Side-chain variants of a minibinder against a phosphate ABC transporter substrate-binding protein

The target is the phosphate ABC transporter substrate-binding protein from Rhodocyclales, or possibly one domain of it: MRSALVALFALWCGYVSNAVAQGGFVIVGHPDAGFAQLSLEEAQQLYLGRRNTLPDGSLATLIDLPAGPQRDQFYLLLTGKNPGQIRAWWSRQVFSGRALPPLEARDTDEVRRWIGTHPKAIGYLPEDETTAGLRILLRLR

The starting binder has 80 residues: GEEELRELIELRDRLIDIFREKIKEQLGEDYAEFLDIVYGGNEDFDKLDSLFSDEAFRYLDMIPETNNQIWEVEIEIAAQ

Modelled complex:
Amino acid sequence: MRSALVALFALWCGYVSNAVAQGGFVIVGHPDAGFAQLSLEEAQQLYLGRRNTLPDGSLATLIDLPAGPQRDQFYLLLTGKNPGQIRAWWSRQVFSGRALPPLEARDTDEVRRWIGTHPKAIGYLPEDETTAGLRILLRLR
Amino acid sequence: GEEELRELIELRDRLIDIFREKIKEQLGEDYAEFLDIVYGGNEDFDKLDSLFSDEAFRYLDMIPETNNQIWEVEIEIAAQ
């Protein structure tokens, strides 16, 4: 009985430790993109609609995940703002004609598919998702 | 093609116009303050958040789907 309790506790502690390490994202682009990385500032300006060009000067196509915890955490890590603040900010950008909201993928599979077929598209994925065939442009933790 | 692209862009423009009208209707007397924030270079995210309603957000939320359709048509045209 004591040995089984110790094993369950060890598994629980390991699980809790892994959960605390979760929450990171990667910003990803096409493997043939004309640039290797984005700075944190460049990514912030793109996803806040302050900038619409990639480092190679081409027009960016931005991809969002659907509304939900993953999108909320991405914007929190990237900008430090909560979902209400981000929604209000994008409302300002749309109202003033400064920018249009990002395209909205249905899930992470669609993000990978769209980026894999479009050299000017960028998006983001949880860091524990596969990025095979994509270029990692920035890691967010 | 090109005609489909034009129709989608016009739809998006109408959605944006409706969104703007709903903001104006909701804000009433606060609309002038909202315009000062929007056009005055103020980046007060908390104040902006306090001014928007769920009704106005419905029209904003329709824009990404129309943008997706525009993007798909643009890709088809570029591939010709």

The site centers on a target helix bearing Gln85, Trp89, Ser91, Arg92, Val94 and Phe95. Target loops add basic residues, Arg50 and Lys81, and a stretch from Leu100 to Glu104 near Trp114 and His118. All structures and outcomes are computed rather than measured, with binding effects estimated from modelled interfaces. Each step mutates the parent, the best binder so far, and is compared with it.

Step 1 changes Tyr39 to Asn and Phe45 to Gln, and predicted affinity falls. In binder helix 2, Tyr39 rests on target Ser96, whereas Asn only grazes target Arg98. In helix 3, Phe45 lies against target Lys81, Gln85 and Trp89, of which Gln keeps only Trp89. Either loss of packing could be responsible.

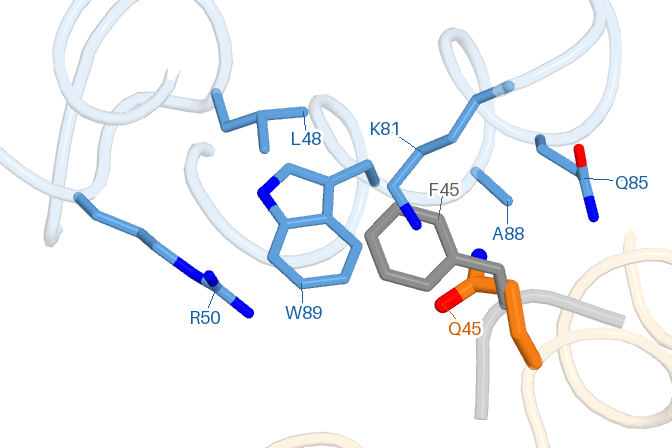
Phe45 to Gln, with the old side chain gray, the new one orange, and target residues including Lys81, Gln85 and Trp89 blue. In every panel, a dashed line is a polar contact in that particular model; the text counts only contacts that most of the models share.

Step 2, Arg20 to Val, is predicted to destabilize the complex greatly. From helix 1, Arg20 both leans on target Phe95 and hydrogen bonds to its backbone. Valine keeps the packing but has no side-chain donor, which suggests that the hydrogen bond matters.

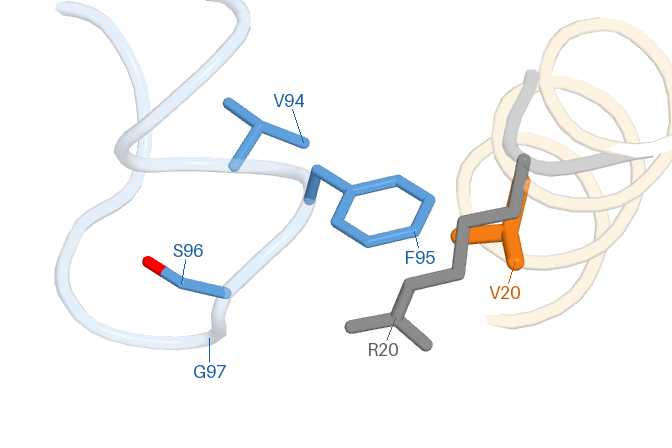
Arg20 to Val, beside target Val94, Phe95 and Ser96.

Step 3 combines Arg20 to Met with Ile75 to Gln and is strongly disfavored by the calculation. Methionine, though longer than valine, likewise touches target Phe95 without bonding to its backbone. In helix 4, Gln75 retains the contact with target His118 and adds a hydrogen bond. The loss shared with step 2 is the likelier cause.

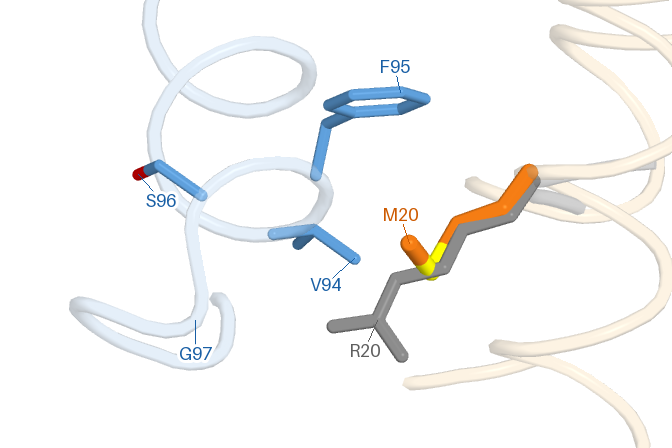
Arg20 to Met, beside target Val94, Phe95 and Ser96.

In step 4, Glu43 to Tyr, predicted binding is reduced. This loop residue stays against target Trp89 but trades its salt bridge with target Arg50 for packing and a hydrogen bond with target Arg92. Binder Asp46 also loses its hydrogen bond to target Gln85. A neutral ring appears to suit this basic patch less well than a carboxylate.

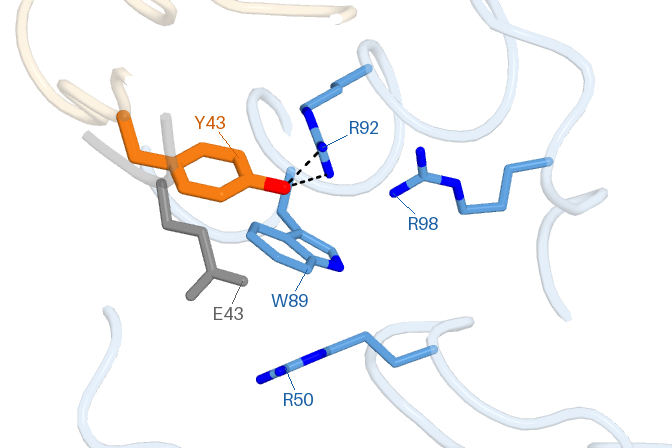
Glu43 to Tyr, with target Arg50, Trp89 and Arg92.

Step 5, Tyr39 to Lys, leaves predicted binding essentially unchanged, and the parent is retained. Lysine gives up the contact with target Ser96 and finds no lasting partner, so the tyrosine ring seems dispensable.

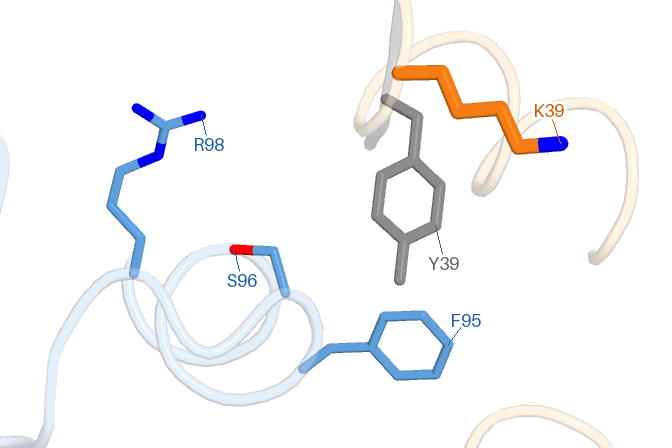
Tyr39 to Lys, near target Phe95, Ser96 and Arg98.

Step 6, Ile37 to Thr, is about neutral in the calculation and is not kept. Either side chain at this helix 2 position only brushes target Arg92, which may explain the tolerance, although binder Val38 loses a backbone hydrogen bond to that arginine.

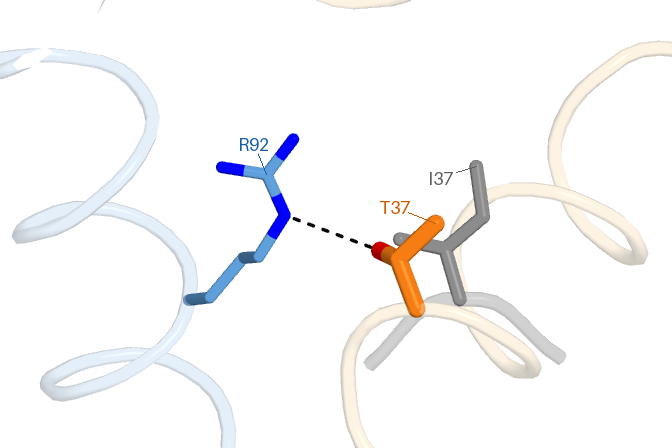
Ile37 to Thr, near target Arg92.

In step 7, Phe45 to Asp, predicted affinity rises. Aspartate gives up the ring's contact with target Trp89, stays against target Gln85, and forms a salt bridge with target Lys81, which phenylalanine merely touched. Binder Asn42 also gains a backbone hydrogen bond to target Arg92. Charge pairing seems worth more here than aromatic bulk, and the neutral glutamine of step 1 offered neither. Asp45 is carried forward.

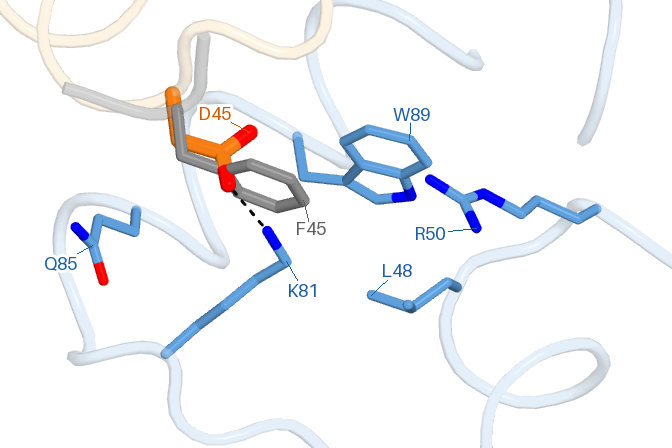
Phe45 to Asp, with target Lys81, Gln85 and Trp89.

Step 8 makes Ile75 to Gln alone, and predicted affinity holds level, so Ile75 stays. Both side chains lie against target His118. Although the parent now differs, this result supports attributing the large drop in step 3 to the loss of Arg20.

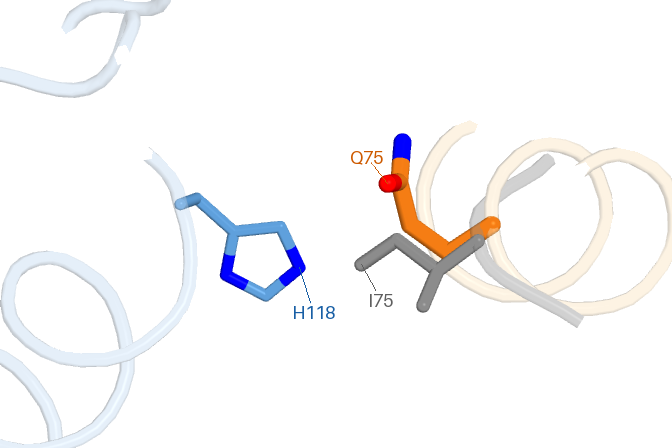
Ile75 to Gln, beside target His118.

Step 9, Tyr39 to Glu, makes the design less likely to bind, by the model. Tyrosine touches target Phe95 and Ser96 in this parent, glutamate holds neither, and binder Ile75 parts from target His118. Since lysine also lost contact but without penalty, the cost may lie in adding negative charge to an already acidic part of the binder.

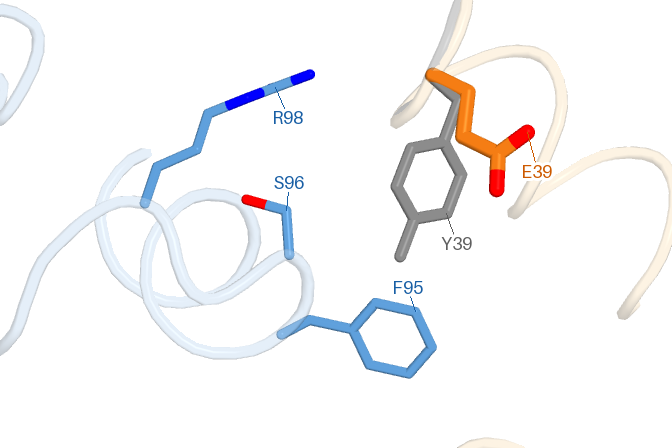
Tyr39 to Glu, near target Phe95, Ser96 and Arg98.

With step 10, Gly41 to Asp, predicted binding is about the same, and the parent stands. The loop glycine skims target Arg92, while aspartate makes no persistent contact. An acid near the basic patch apparently adds little without a partner.

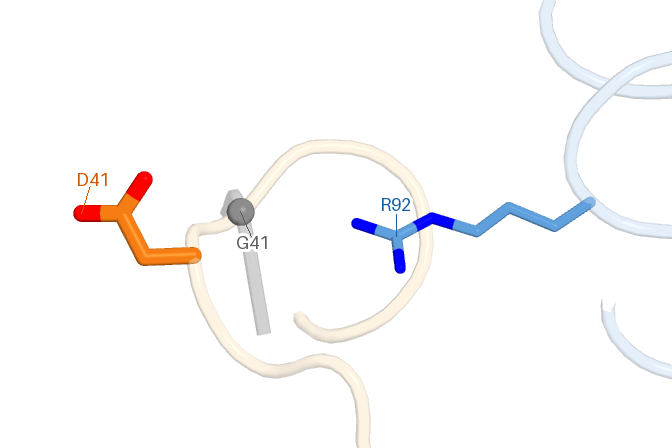
Gly41 to Asp, near target Arg92.

Step 11, Asn42 to Asp, is neither favored nor disfavored by the calculation and is set aside. Both loop residues make a backbone hydrogen bond with target Arg92, an interaction that need not depend on the side chain.

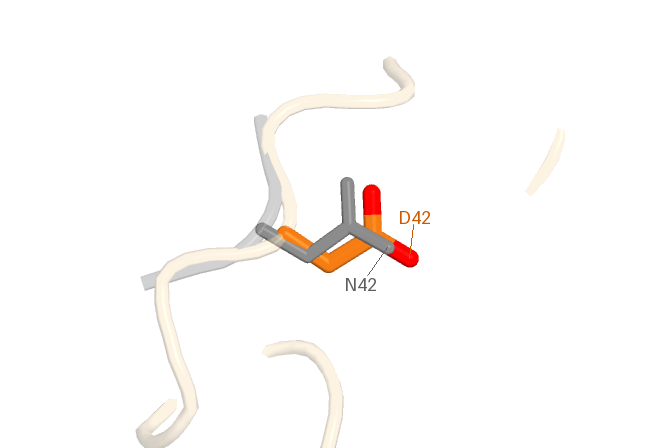
Asn42 to Asp, with no target residue close enough to be drawn.

Step 12 pairs Phe19 to Gln with Gly41 to Trp, and predicted affinity falls sharply. Phe19, in helix 1, sits against target Ser91, Val94 and Phe95; glutamine scarcely reaches the first two and leaves the third. Trp41 loses glycine's slight contact with target Arg92 and settles on nothing else. Lost hydrophobic packing at position 19 is the plausible cause, though neither mutation is isolated.

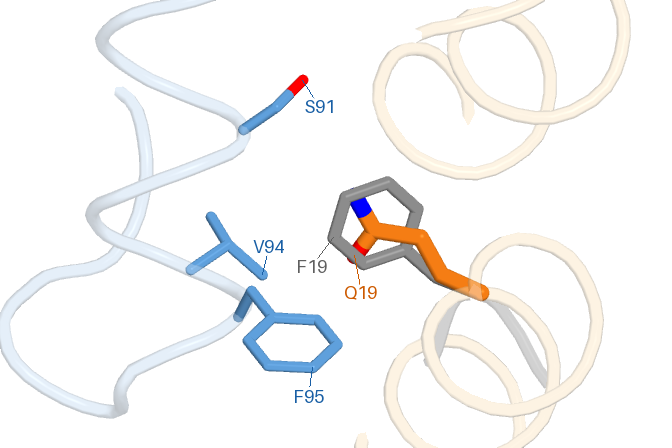
Phe19 to Gln, with target Ser91, Val94 and Phe95.

Step 13, Asp49 to Ala, has no clear effect on predicted binding and is not retained. The helix 3 aspartate touches target Gly84, while alanine only grazes target Gly84 and Ala88. That packing seems to contribute little.

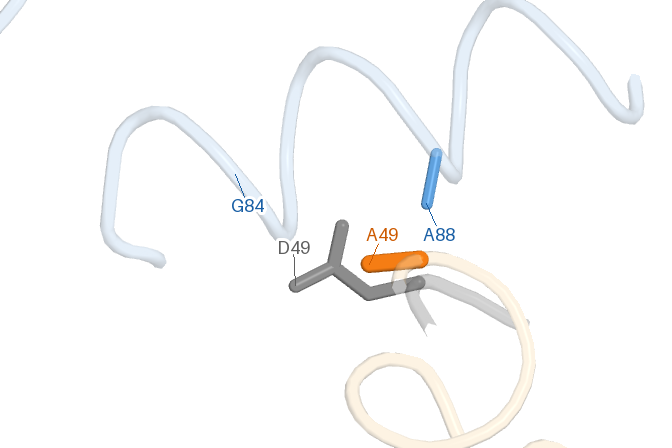
Asp49 to Ala, near target Gly84 and Ala88.

Step 14, Phe52 to Leu, is predicted to stabilize the complex. The loop phenylalanine rests on target Ala88 and Ser91, whereas leucine hardly reaches Ser91, so local contacts do not explain the gain. Elsewhere, binder Asp49 gains a salt bridge with target Arg87 and binder Pro64 meets target Pro101, perhaps because the smaller residue lets the binder settle differently. Leu52 joins the parent.

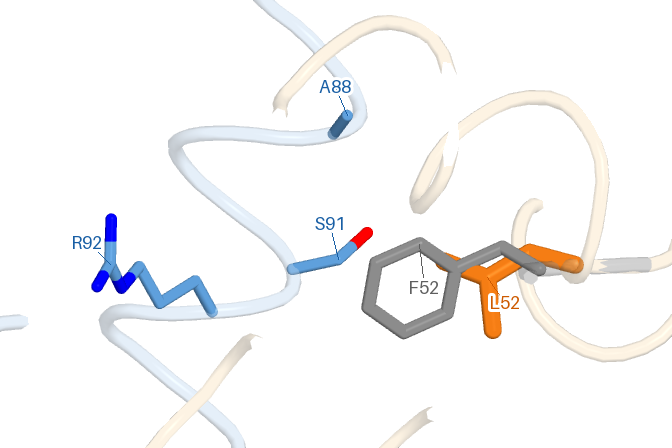
Phe52 to Leu, with target Ala88, Ser91 and Arg92.

In step 15, Leu48 to Pro, predicted binding is reduced. The binder's leucine lies against target Ala88 and Arg92, and proline keeps neither contact. Salt bridges rearrange, with those from binder Asp45 to target Lys81 and binder Asp49 to target Arg87 giving way to others. Proline lacks a backbone amide hydrogen and may also distort helix 3.

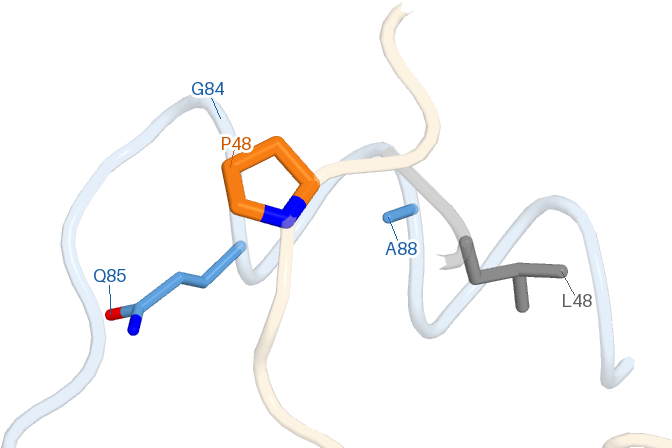
Leu48 to Pro, with the old binder laid onto the new pose, near target Gly84, Gln85 and Ala88.

Step 16, Phe19 to Tyr, is disfavored by the calculation. The ring still meets target Ser91, Val94 and Phe95, and tyrosine adds hydrogen bonds to that serine, including its backbone, while binder Ile63 loses target Pro101. The new bonds may not repay the cost of burying a hydroxyl. A preference for a nonpolar residue here would also fit step 12.

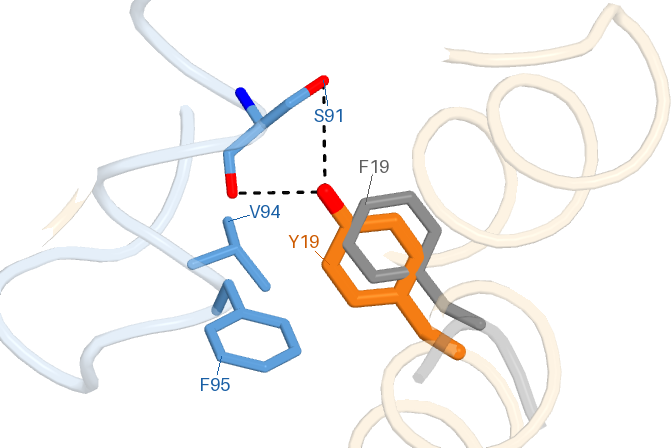
Phe19 to Tyr, with target Ser91, Val94 and Phe95.

Step 17 changes Pro64 to Thr and Asn68 to Thr, and predicted binding is improved. Both lie in helix 4. Thr68 keeps asparagine's hydrogen bond to the backbone of target Glu104 and adds packing against target Leu103 and Trp114, as suits a residue with both a hydroxyl and a methyl group. Thr64 touches target Pro101 more lightly than proline does, but may relieve strain in the helix. Their contributions cannot be separated, and both are carried forward.

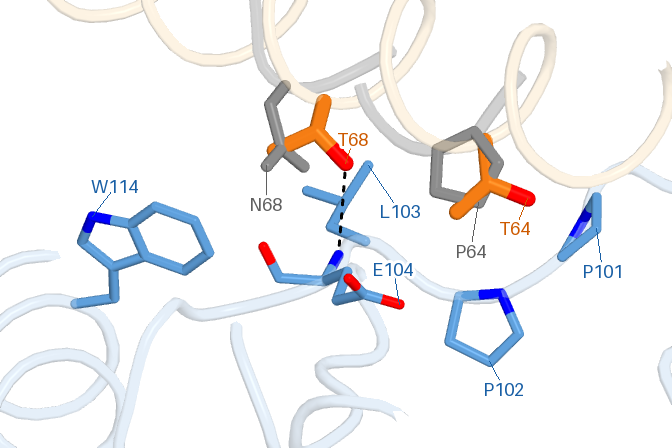
Pro64 to Thr and Asn68 to Thr, with target Pro101, Leu103, Glu104 and Trp114.

Step 18, Ile37 to Tyr with Val38 to Thr, is predicted to destabilize the complex. Position 37 exchanges a backbone hydrogen bond to target Arg92 for packing against it. Thr38 also presses on that arginine, which valine only brushes, and makes a backbone hydrogen bond with target Arg98. Meanwhile, binder Glu43 and Asp45 lose their salt bridges to target Arg50 and Lys81, which may outweigh the new contacts.

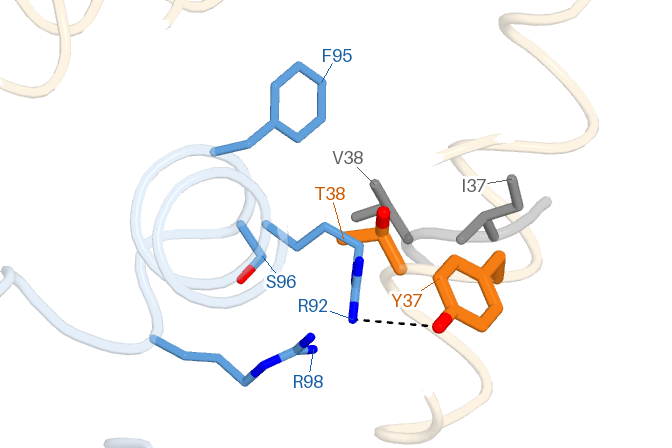
Ile37 to Tyr and Val38 to Thr, with target Arg92, Phe95, Ser96 and Arg98.

The best design overall comes from step 17 and carries Phe45 to Asp, Phe52 to Leu, Pro64 to Thr and Asn68 to Thr. Its predicted binding is greatly improved over the start, and its interface is modelled with confidence. Its sequence is: GEEELRELIELRDRLIDIFREKIKEQLGEDYAEFLDIVYGGNEDDDKLDSLLSDEAFRYLDMITETNTQIWEVEIEIAAQ

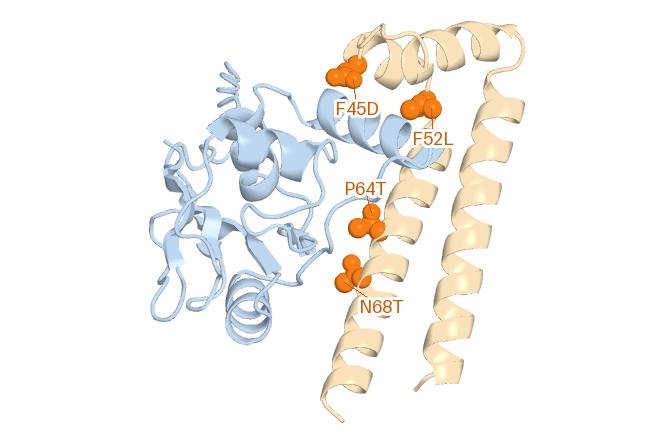
The whole final complex, with the target pale blue, the binder pale orange, and side chains that differ from the start as orange spheres.

Taken together, the predictions favor a binder that surrounds target Phe95 with hydrophobic side chains, here Phe19, Ile23, Tyr31, Phe34 and Leu35, and bonds to its backbone through Arg20. They favor acids at binder positions 43 and 45, paired with target Arg50, Lys81 and Arg92, along with leucine at binder positions 48 and 52. In helix 4 they favor the threonine pair at 64 and 68, with Thr68 joining binder Trp71 against target Leu103 and Trp114.

The predictions argue against removing the hydrogen bond donor at binder position 20, or placing a polar group at 19, glutamate at 39, tyrosine at 43, proline at 48, or tyrosine and threonine together at 37 and 38. Extra acids at 41 and 42 bring no computed benefit, so negative charge appears to help where it meets a basic partner directly.